# Shaping an antibody interface against a Ubiquitin Mut7-C domain-containing protein

The target, from a bacterial Ubiquitin Mut7-C domain-containing protein: MEAHVQIKLFANLKKFLPETADRYPIAPGISVKDLLIQMQVPLEESKLIFVNGVKSAPEALLRGGERIGVFPPVGGG

The starting antibody Fv: VH: QVQLVQSGAEVKKPGSSVKVSCKASGYGSLVYAINWVRQAPGQGLEWMGWIQPLNGRPYYNPKFKGRVTITADKSTSTAYMELSSLRSEDTAVYYCARRGGGTGFLYWGQGTTVTVSS VL: DIVMTQSPDSLAVSLGERATINCRSSQSLDDSNGSNYLEWYQQKPGQPPKLLIYKISNRLSGVPDRFSGSGSGTDFTLTISSLQAEDVAVYYCFHQYGTESTFGGGTKVEIK

Computed backbone of the complex, before any changes:
């Protein structure tokens, strides 16, 4: 079972993003936290998470089709 | 299906370098990070570093003091690990590994034996 | 850096008996930094490691239910409830922290 999400990593997190993340493959039912782990994005730098424009917990579950934004702690990139 | 296929065994002299390849195929091969892990005879597993193949950015275990270089070739879906200034202590099996979706390292290469002998 | 320490280094257990393997982290894994991303791997001679347990207690599909993982904070356990001959292997815990990752030192399990 395969699904895809759109993911954007902002500021200094951009260094962990695949060049094109419009259709990043996921297993349906994983959390945003799971996704960050498999992308090897440091969780301690993943301060603020949005799913479809709504502020969300790292434990939020993904089914595919979501737009995900992740922001680091305070900093100007 | 997801597969990681590594290059063949190598015998090297101290002071030289070795470059091991890991060709990834199947689901997520161009997107998911490739990690390198080694194991000296009779010893435990030692994580060496990782690379995101699509953006080419590697990260290293500082223990290797800049002796390791990890790269990727997007056109062949192949990651490489090069270890320089080889010592006898670098004799080990070298593995590449990749996470499954939402799991741990589900996919491992078959291992590449590197022997460093004087 | 987080150091993962396994105990015992080796363990001899009679067939059908319980084997218990411990993994201790140098600092608590309870925070958002990934306490539920502790993993267990099995390795037999001449083979790559094989994932058994992820997120502390989730058994990978196809892994026998005699394998279970538990723990929190700094203390984690892999249990084999009834040891089988095919379970003779070295077992490693693993944790990813930031851009780095660490294996425990391994625990060799043998039949007594």
């Amino acid at each position: 079972m395969e699904a895809h999400v759109q993911i954007k990593l902002f500021a200094n997190l951009k260094k962990f993003l695949p060049e094109t993340a419009d259709r990043y493959p996921i297993a349906p039912g994983i959390s945003v936290k799971d996704l960050l782990i498999q992308m090897q994005v440091p969780l301690e730098e993943s301060k603020l998470i949005f799913v479809n424009g709504v502020k969300s917990a790292p434990e939020a579950l993904l089914r595919g089709g979501e737009r995900i934004g992740v922001f680091p702690p305070v900093g100007g990139g | 299906q997801v597969q990681l296929v590594q290059s063949g065994a190598e015998v090297k002299k101290p002071g030289s370098s070795v470059k091991v390849s890991c060709k990834a195929s199947g689901y997520g091969s161009l997107v998911y990070a490739i990690n390198w892990v080694r194991q000296a005879p009779g010893q435990g597993l030692e994580w060496m570093g990782w690379i995101q193949p699509l953006n080419g950015r590697p990260y290293y275990n500082p223990k290797f003091k800049g002796r390791v270089t990890i790269t990727a070739d997007k056109s062949t879906s192949t990651a490489y690990m090069e270890l320089s200034s080889l010592r006898s202590e670098d004799t080990a099996v070298y593995y590449c590994a990749r996470r499954g979706g939402g799991t741990g390292f589900l996919y491992w290469g078959q291992g590449t034996t590197v022997t460093v002998s004087s | 850096d987080i150091v993962m320490t396994q105990s015992p280094d080796s363990l001899a257990v009679s067939l059908g008996e319980r084997a218990t393997i411990n993994c201790r982290s140098s600092q608590s894994l309870d925070d958002s930094n990934g306490s539920n991303y502790l993993e267990w791997y099995q390795q037999k001679p001449g083979q790559p490691p094989k994932l058994l347990i992820y997120k502390i207690s989730n058994r990978l599909s196809g892994v026998p239910d005699r394998f279970s993982g538990s723990g929190s904070g700094t203390d984690f356990t892999l249990t084999i409830s009834s040891l089988q001959a095919e379970d003779v292997a070295v077992y490693y815990c693993f944790h990813q922290y930031g851009t780095e990752s660490t294996f425990g030192g391994g625990t060799k399990v043998e039949i007594k």

Numbering runs sequentially along each chain. Antibody residues carry the label VH or VL, and unlabelled residues belong to the target. The structures and binding effects described here come from computation, and none has been measured.

The site centres on a helix bearing Lys33, Asp34, Ile37 and Gln38, and the following loop from Gln40 to Glu44. VL meets the start of the helix and part of the loop. VH covers Gln38 and Gln40, extending to Lys15 and Phe16 and to a strand containing Tyr24, Pro25 and Ile26. Each variant is compared with the working design, the best so far, which is initially the starting Fv.

## The VH loops and the central helix

The first variant is VH Y59W + VH R99W. VH Tyr59 rests against Phe16, and VH Arg99 against Ile37 and Gln38. The modelled interface deteriorates sharply, and no reliable pose emerges. Two bulky indole rings may be hard to accommodate, though their effects cannot be separated.

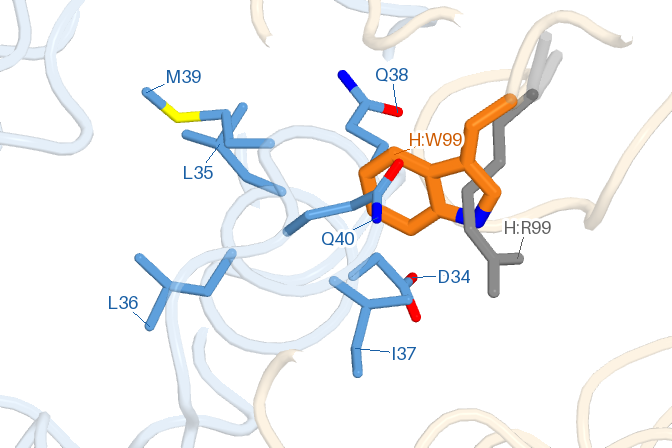
VH R99W overlaid on the earlier pose near Ile37 and Gln38, with the old side chain gray, the new one orange and target residues blue. In every panel, a dashed line is a polar contact in that particular model; the text counts only contacts that most of the models share.

In VH L54V + VH R99Q, the same arginine changes along with VH Leu54, which touches Pro18. The pair is predicted to be very harmful. The antibody has no dependable placement, perhaps because both shorter side chains fall short of their partners.

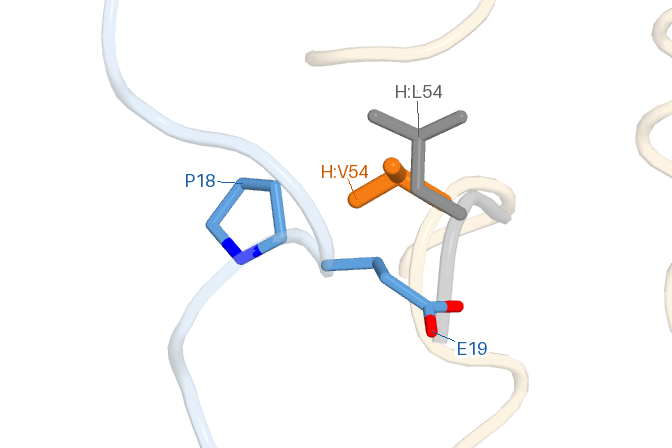
VH L54V overlaid on the earlier pose, beside Pro18 and Glu19.

VH N55L replaces an asparagine that hydrogen-bonds to the Lys15 backbone. This variant is predicted to bind far more weakly. There is no trustworthy pose to inspect, but a branched, nonpolar side chain may be ill suited to a spot beside polar backbone atoms.

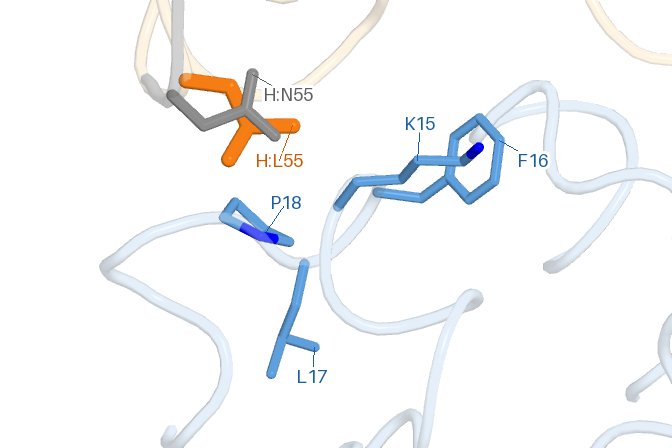
VH N55L with Lys15, Phe16 and Pro18.

VH Y27I + VL Y37F changes two tyrosines. VH Tyr27 contacts Glu2 and Pro25 and hydrogen-bonds to the Ile26 backbone. VL Tyr37 lies against Lys33 and Ile37 and bonds to the backbone and side chain of Asp34. The modelled interaction gets much weaker, leaving the pose uncertain. Either missing hydroxyl could contribute.

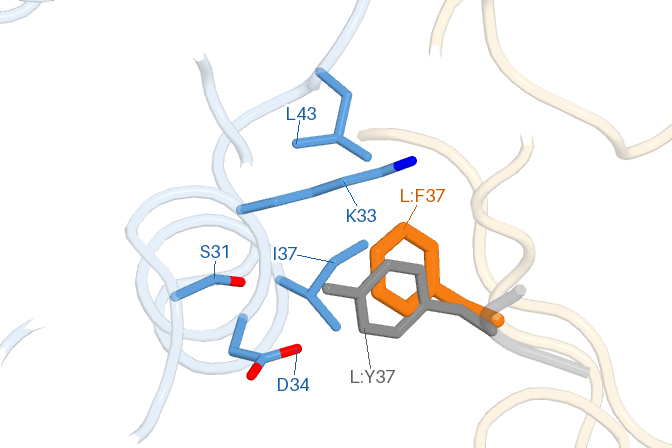
VL Y37F superimposed on the earlier pose near Lys33, Asp34 and Ile37.

VH Y32H + VL Y37F combines that VL edit with one at VH Tyr32, which touches Tyr24 and hydrogen-bonds to Gln38 and the Pro25 backbone. The predicted harm is large, and no clear pose forms. Phenylalanine cannot donate a side-chain hydrogen bond to Asp34, a plausible cost in both variants, although VL Y37F is never tested alone.

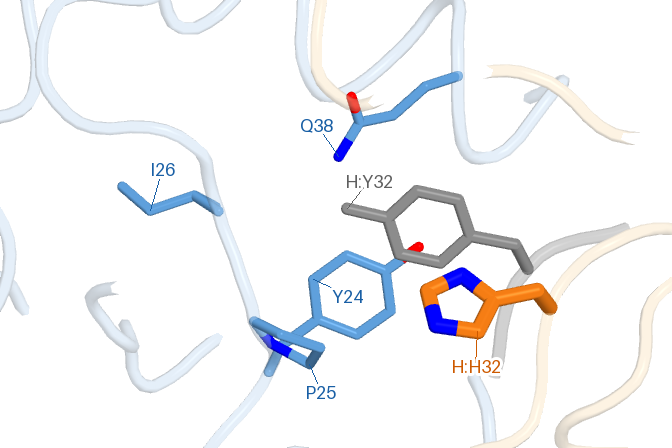
VH Y32H placed on the earlier pose among Tyr24, Pro25 and Gln38.

## The loop after the helix

VH N55S + VL G98S alters the asparagine bonded to Lys15 and a glycine that only grazes Gln40, Pro42 and Glu44. The modelled interface improves, and both edits enter the working design.

VL Ser98 touches Leu43 and hydrogen-bonds to its backbone and to Glu44, while VH Ser55 merely brushes Gln40. Elsewhere, VH Trp50 gains Ile37 and VH Gln52 gains Gln40, but VH Tyr32 loses its hydrogen bonds and its Tyr24 contact. The new VL hydroxyl plausibly helps, though neither edit is isolated. The asparagine's bond to Lys15 is evidently dispensable in this setting.

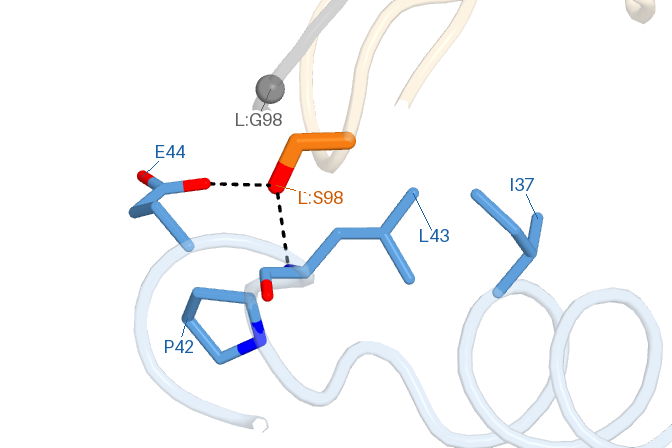
VL G98S near Leu43 and Glu44, with the old binder laid onto the new pose.

Next door, VL T99L replaces a threonine that contacts Pro42. The variant is predicted to bind more tightly and becomes the working design. Leucine reaches both Gln40 and Pro42, probably covering more of the loop's nonpolar surface. VH Gln52 also picks up Met39, while some other contacts with Gln40 and Asp34 drop away.

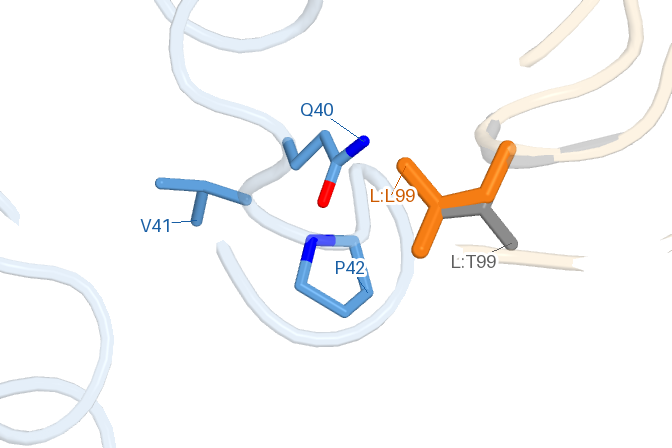
VL T99L beside Gln40, Val41 and Pro42.

## Around the rim and across the centre

VH G101D + VL N33S edits two marginal contacts: VH Gly101 skims Ala27 and Ile30, and VL Asn33 skims Lys33 and Leu43. The modelled interaction gets weaker. VH Asp101 meets Ala27 and VL Ser33 hydrogen-bonds to Glu59, but VH Tyr27 loses Glu2 and its bonds to the Ile26 and Ala27 backbone. Those losses may outweigh the gains.

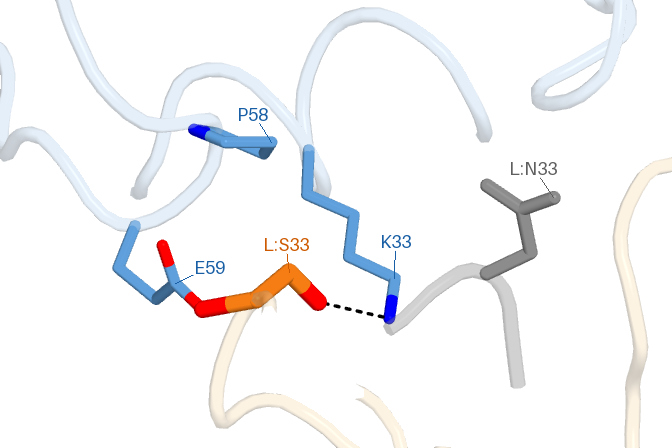
VL N33S near Lys33, Pro58 and Glu59, with the old binder overlaid on the new pose.

VL S35E puts glutamate in place of a serine lightly touching Lys33. It is predicted to be very harmful, with no credible pose. Pairing with the lysine might seem attractive, but Glu59 is also nearby, so charge repulsion or crowding could dominate.

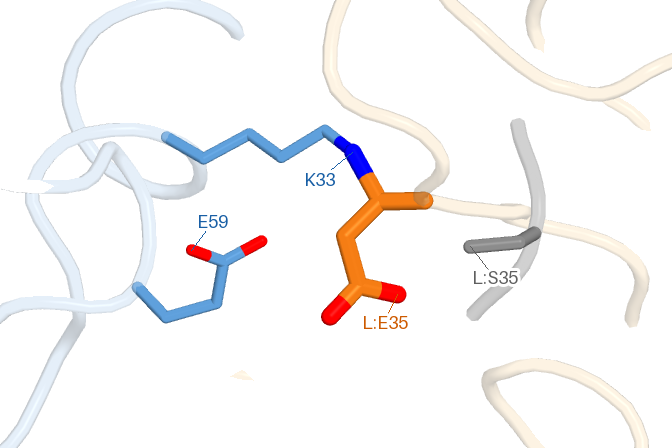
VL S35E with Lys33 and Glu59.

VL S98M replaces the serine bonded to Glu44 and the Leu43 backbone. The modelled interface deteriorates greatly. Methionine makes only glancing contact with Ile37 and Glu44, and VH Gln52 loses a bond to the Gln38 backbone. This single edit suggests that the small hydroxyl side chain matters.

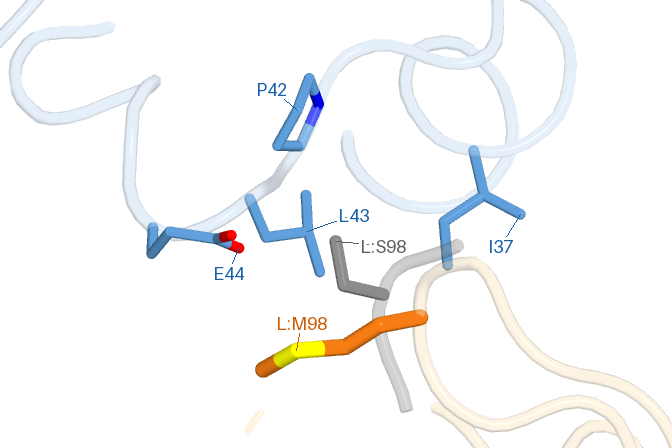
VL S98M among Ile37, Leu43 and Glu44.

In VH L54F + VH G101Q, the leucine on Pro18 and the glycine near Ala27 and Ile30 both grow. Much weaker binding is predicted. VH Phe54 finds no stable partner, and although VH Gln101 reaches Ala27, VH Tyr27 loses its bonds to the target backbone. Both variants that enlarge VH Gly101 share this loss, hinting at competition for space near Ala27.

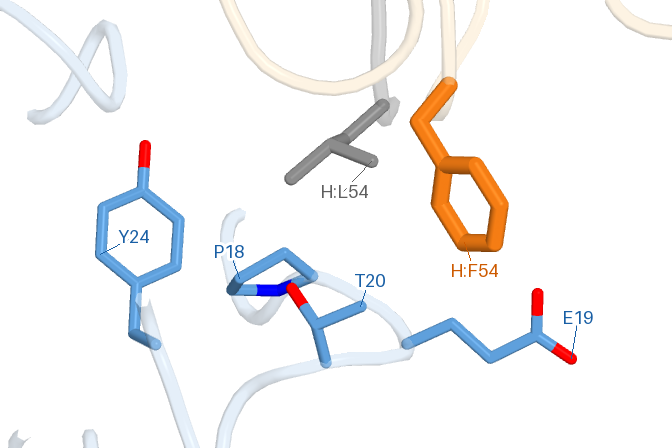
VH L54F with Pro18, Glu19, Thr20 and Tyr24.

VH Y32Q + VH W50M exchanges the tyrosine lying on Gln38 and the tryptophan covering Ile37 and Gln40. The modelled interaction becomes far weaker, and the pose is unresolved. Flexible chains may be poor substitutes for broad, rigid rings at one or both positions.

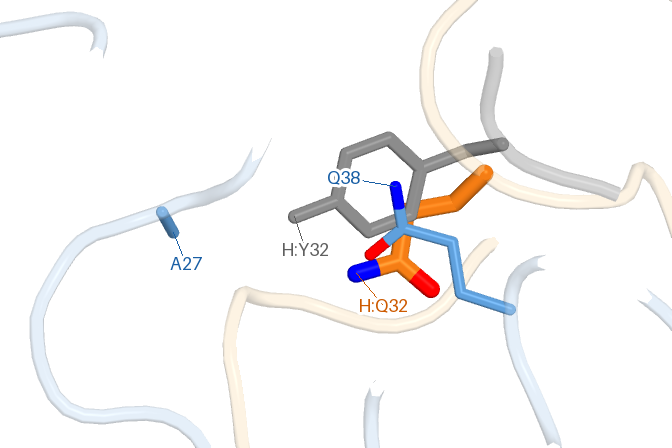
VH Y32Q near Ala27 and Gln38.

Next comes VH Y27L + VH R57K. VH Tyr27 touches Glu2 and bonds to the Ile26 and Ala27 backbone. VH Arg57 rests on Phe16 and bonds to the Lys15 backbone and, through its own backbone, to Gln40. Together the edits are predicted to be highly harmful. VH Leu27 keeps only Glu2, and VH Lys57 scarcely reaches Gln40. Preserving hydrophobicity or charge apparently does not preserve hydrogen-bond geometry.

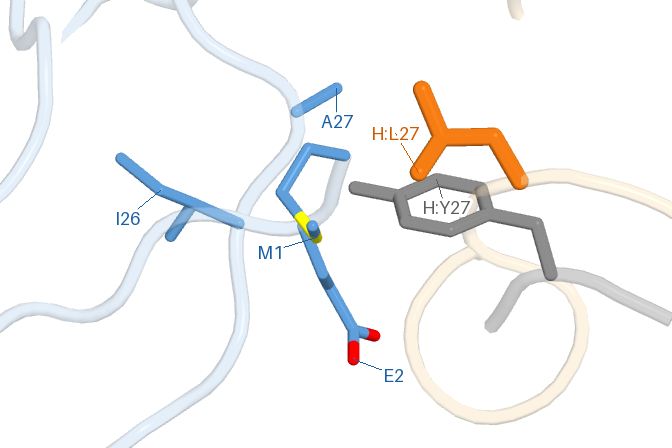
VH Y27L beside Glu2, Ile26 and Ala27.

VL Q96L + VL S98I changes the glutamine against Ile37 and the serine that engages Leu43 and Glu44. The modelled interface deteriorates severely, with no settled pose. Losing the serine's hydrogen bonds is a likely factor, though the glutamine edit may contribute.

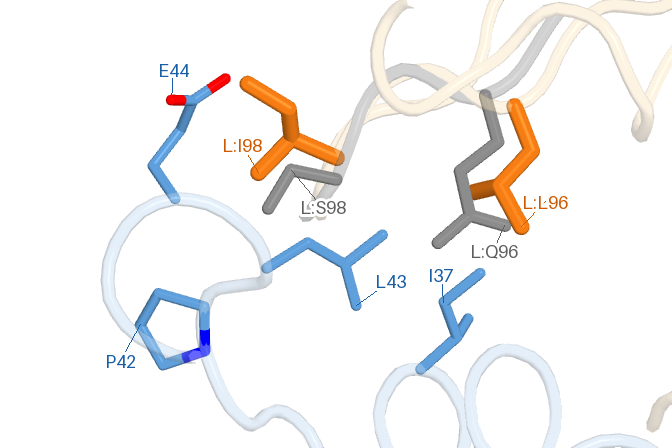
VL Q96L + VL S98I with Ile37, Pro42, Leu43 and Glu44.

VL S98L changes that serine alone. This variant is predicted to bind much more weakly. Leucine still touches Leu43 but forms neither hydrogen bond, and VH Gln52 loses its packing against Met39 and Gln40. Nonpolar contact seems unable to replace the polar bonds here.

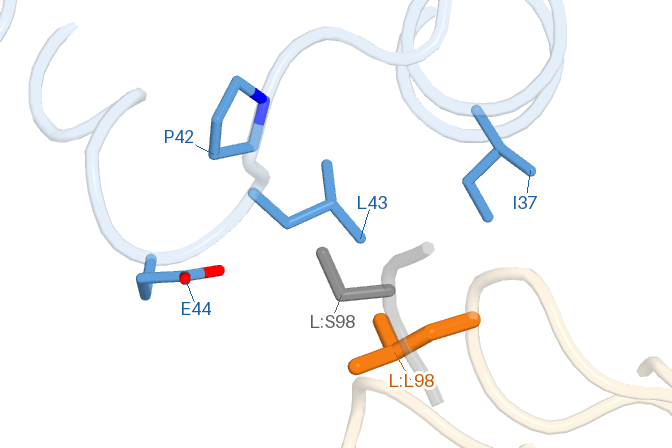
VL S98L next to Pro42, Leu43 and Glu44.

## CDR-H1, CDR-L1 and their neighbours

VH V31T + VL S35D alters a valine sitting on Tyr24 and Pro25 and the serine close to Lys33. The modelled interaction gets far weaker, and no pose can be trusted. Threonine adds polarity to a nonpolar contact, while aspartate may share the difficulty of glutamate at VL position 35.

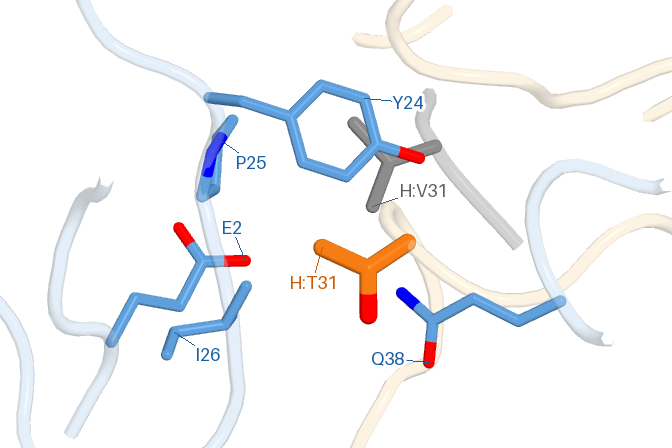
VH V31T near Tyr24, Pro25 and Ile26.

VH G28L + VL S32Y enlarges two residues that have no consistent target contact. The pair is predicted to be helpful and joins the working design.

VH Leu28 lies against Glu2, Pro25, Ile26 and Ala27. VL Tyr32 fits among Lys33, Leu43, Ser46, Lys47 and Pro58, hydrogen-bonding to the side chain and backbone of Ser46 and, through its own backbone, to Lys33. VH Tyr32 regains its bond to Gln38 and VL Asn33 engages Glu44, although VH Tyr27 gives up its bonds to the target backbone. Broader coverage probably outweighs that loss, but the credit cannot be divided between the edits.

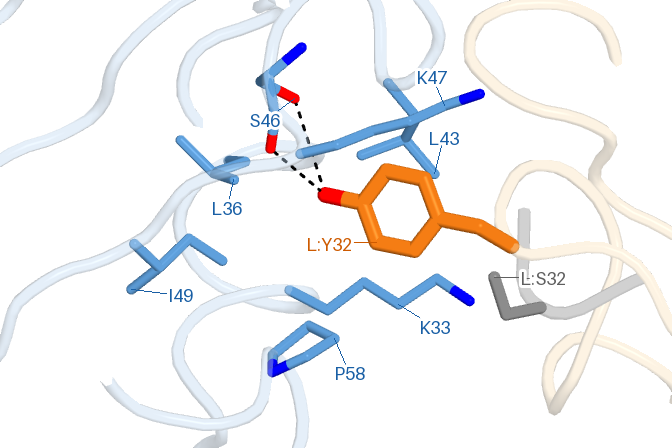
VL S32Y among Lys33, Leu43, Ser46, Lys47 and Pro58.

VL L38V + VL Q96F changes a leucine without lasting target contact and a glutamine that now only brushes Ile37. The modelled interface deteriorates. VL Val38 stays out of contact and VL Phe96 meets Ile37, but VL Tyr32 loses its packing against Lys33 and Leu43 and its bond to the Ser46 backbone. Either edit may shift CDR-L1 indirectly.

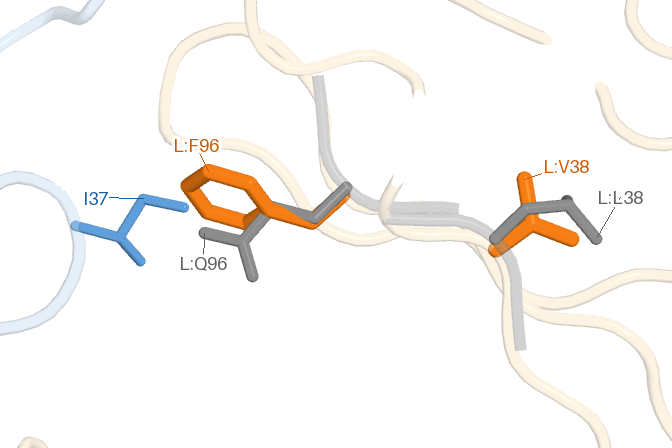
VL L38V + VL Q96F shown with Ile37.

## The interface as a whole

The best design carries VH G28L + VH N55S + VL S32Y + VL G98S + VL T99L. It is predicted to bind far more tightly than the starting Fv, with a confidently modelled interface.

Its sequence: VH: QVQLVQSGAEVKKPGSSVKVSCKASGYLSLVYAINWVRQAPGQGLEWMGWIQPLSGRPYYNPKFKGRVTITADKSTSTAYMELSSLRSEDTAVYYCARRGGGTGFLYWGQGTTVTVSS VL: DIVMTQSPDSLAVSLGERATINCRSSQSLDDYNGSNYLEWYQQKPGQPPKLLIYKISNRLSGVPDRFSGSGSGTDFTLTISSLQAEDVAVYYCFHQYSLESTFGGGTKVEIK

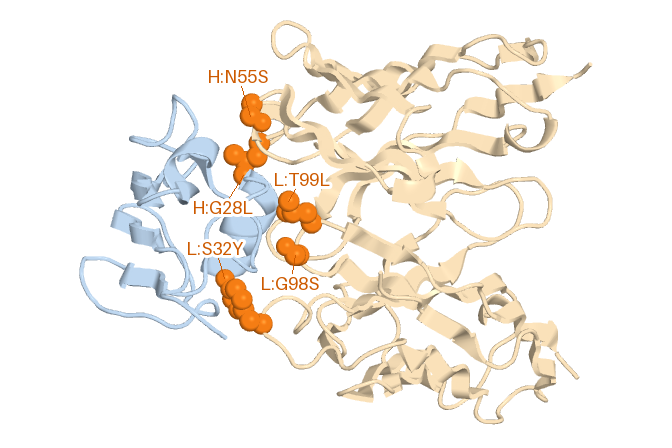
The whole complex, with the target pale blue, the antibody pale orange and side chains that differ from the start as orange spheres.

Along the target's central helix, the predictions favor aromatic contact combined with polar bonds. VL Tyr37 covers Lys33 and Ile37 and bonds to Asp34, which also forms a salt bridge with VL Lys55. VH Tyr32 engages Gln38, VH Trp50 covers Ile37 and Gln40, and VH Gln52 and VH Arg57 bond to the backbone at the helix end.

At the following loop, they favor a small hydroxyl at VL position 98 for Leu43 and Glu44, beside a leucine at VL position 99 for Gln40 and Pro42. At the edges, they favor aliphatic side chains at VH positions 28 and 31 around Pro25, and a tyrosine at VL position 32 reaching Ser46, although this evidence comes from paired edits.

The clearest predicted liabilities are larger nonpolar residues at VL position 98, leucine at VH position 55 and an acidic residue at VL position 35. Paired edits also caution against replacing the interface aromatics or VH Arg99, or enlarging VH Gly101. Across this site, a new local contact has to be weighed against the contacts it disturbs elsewhere.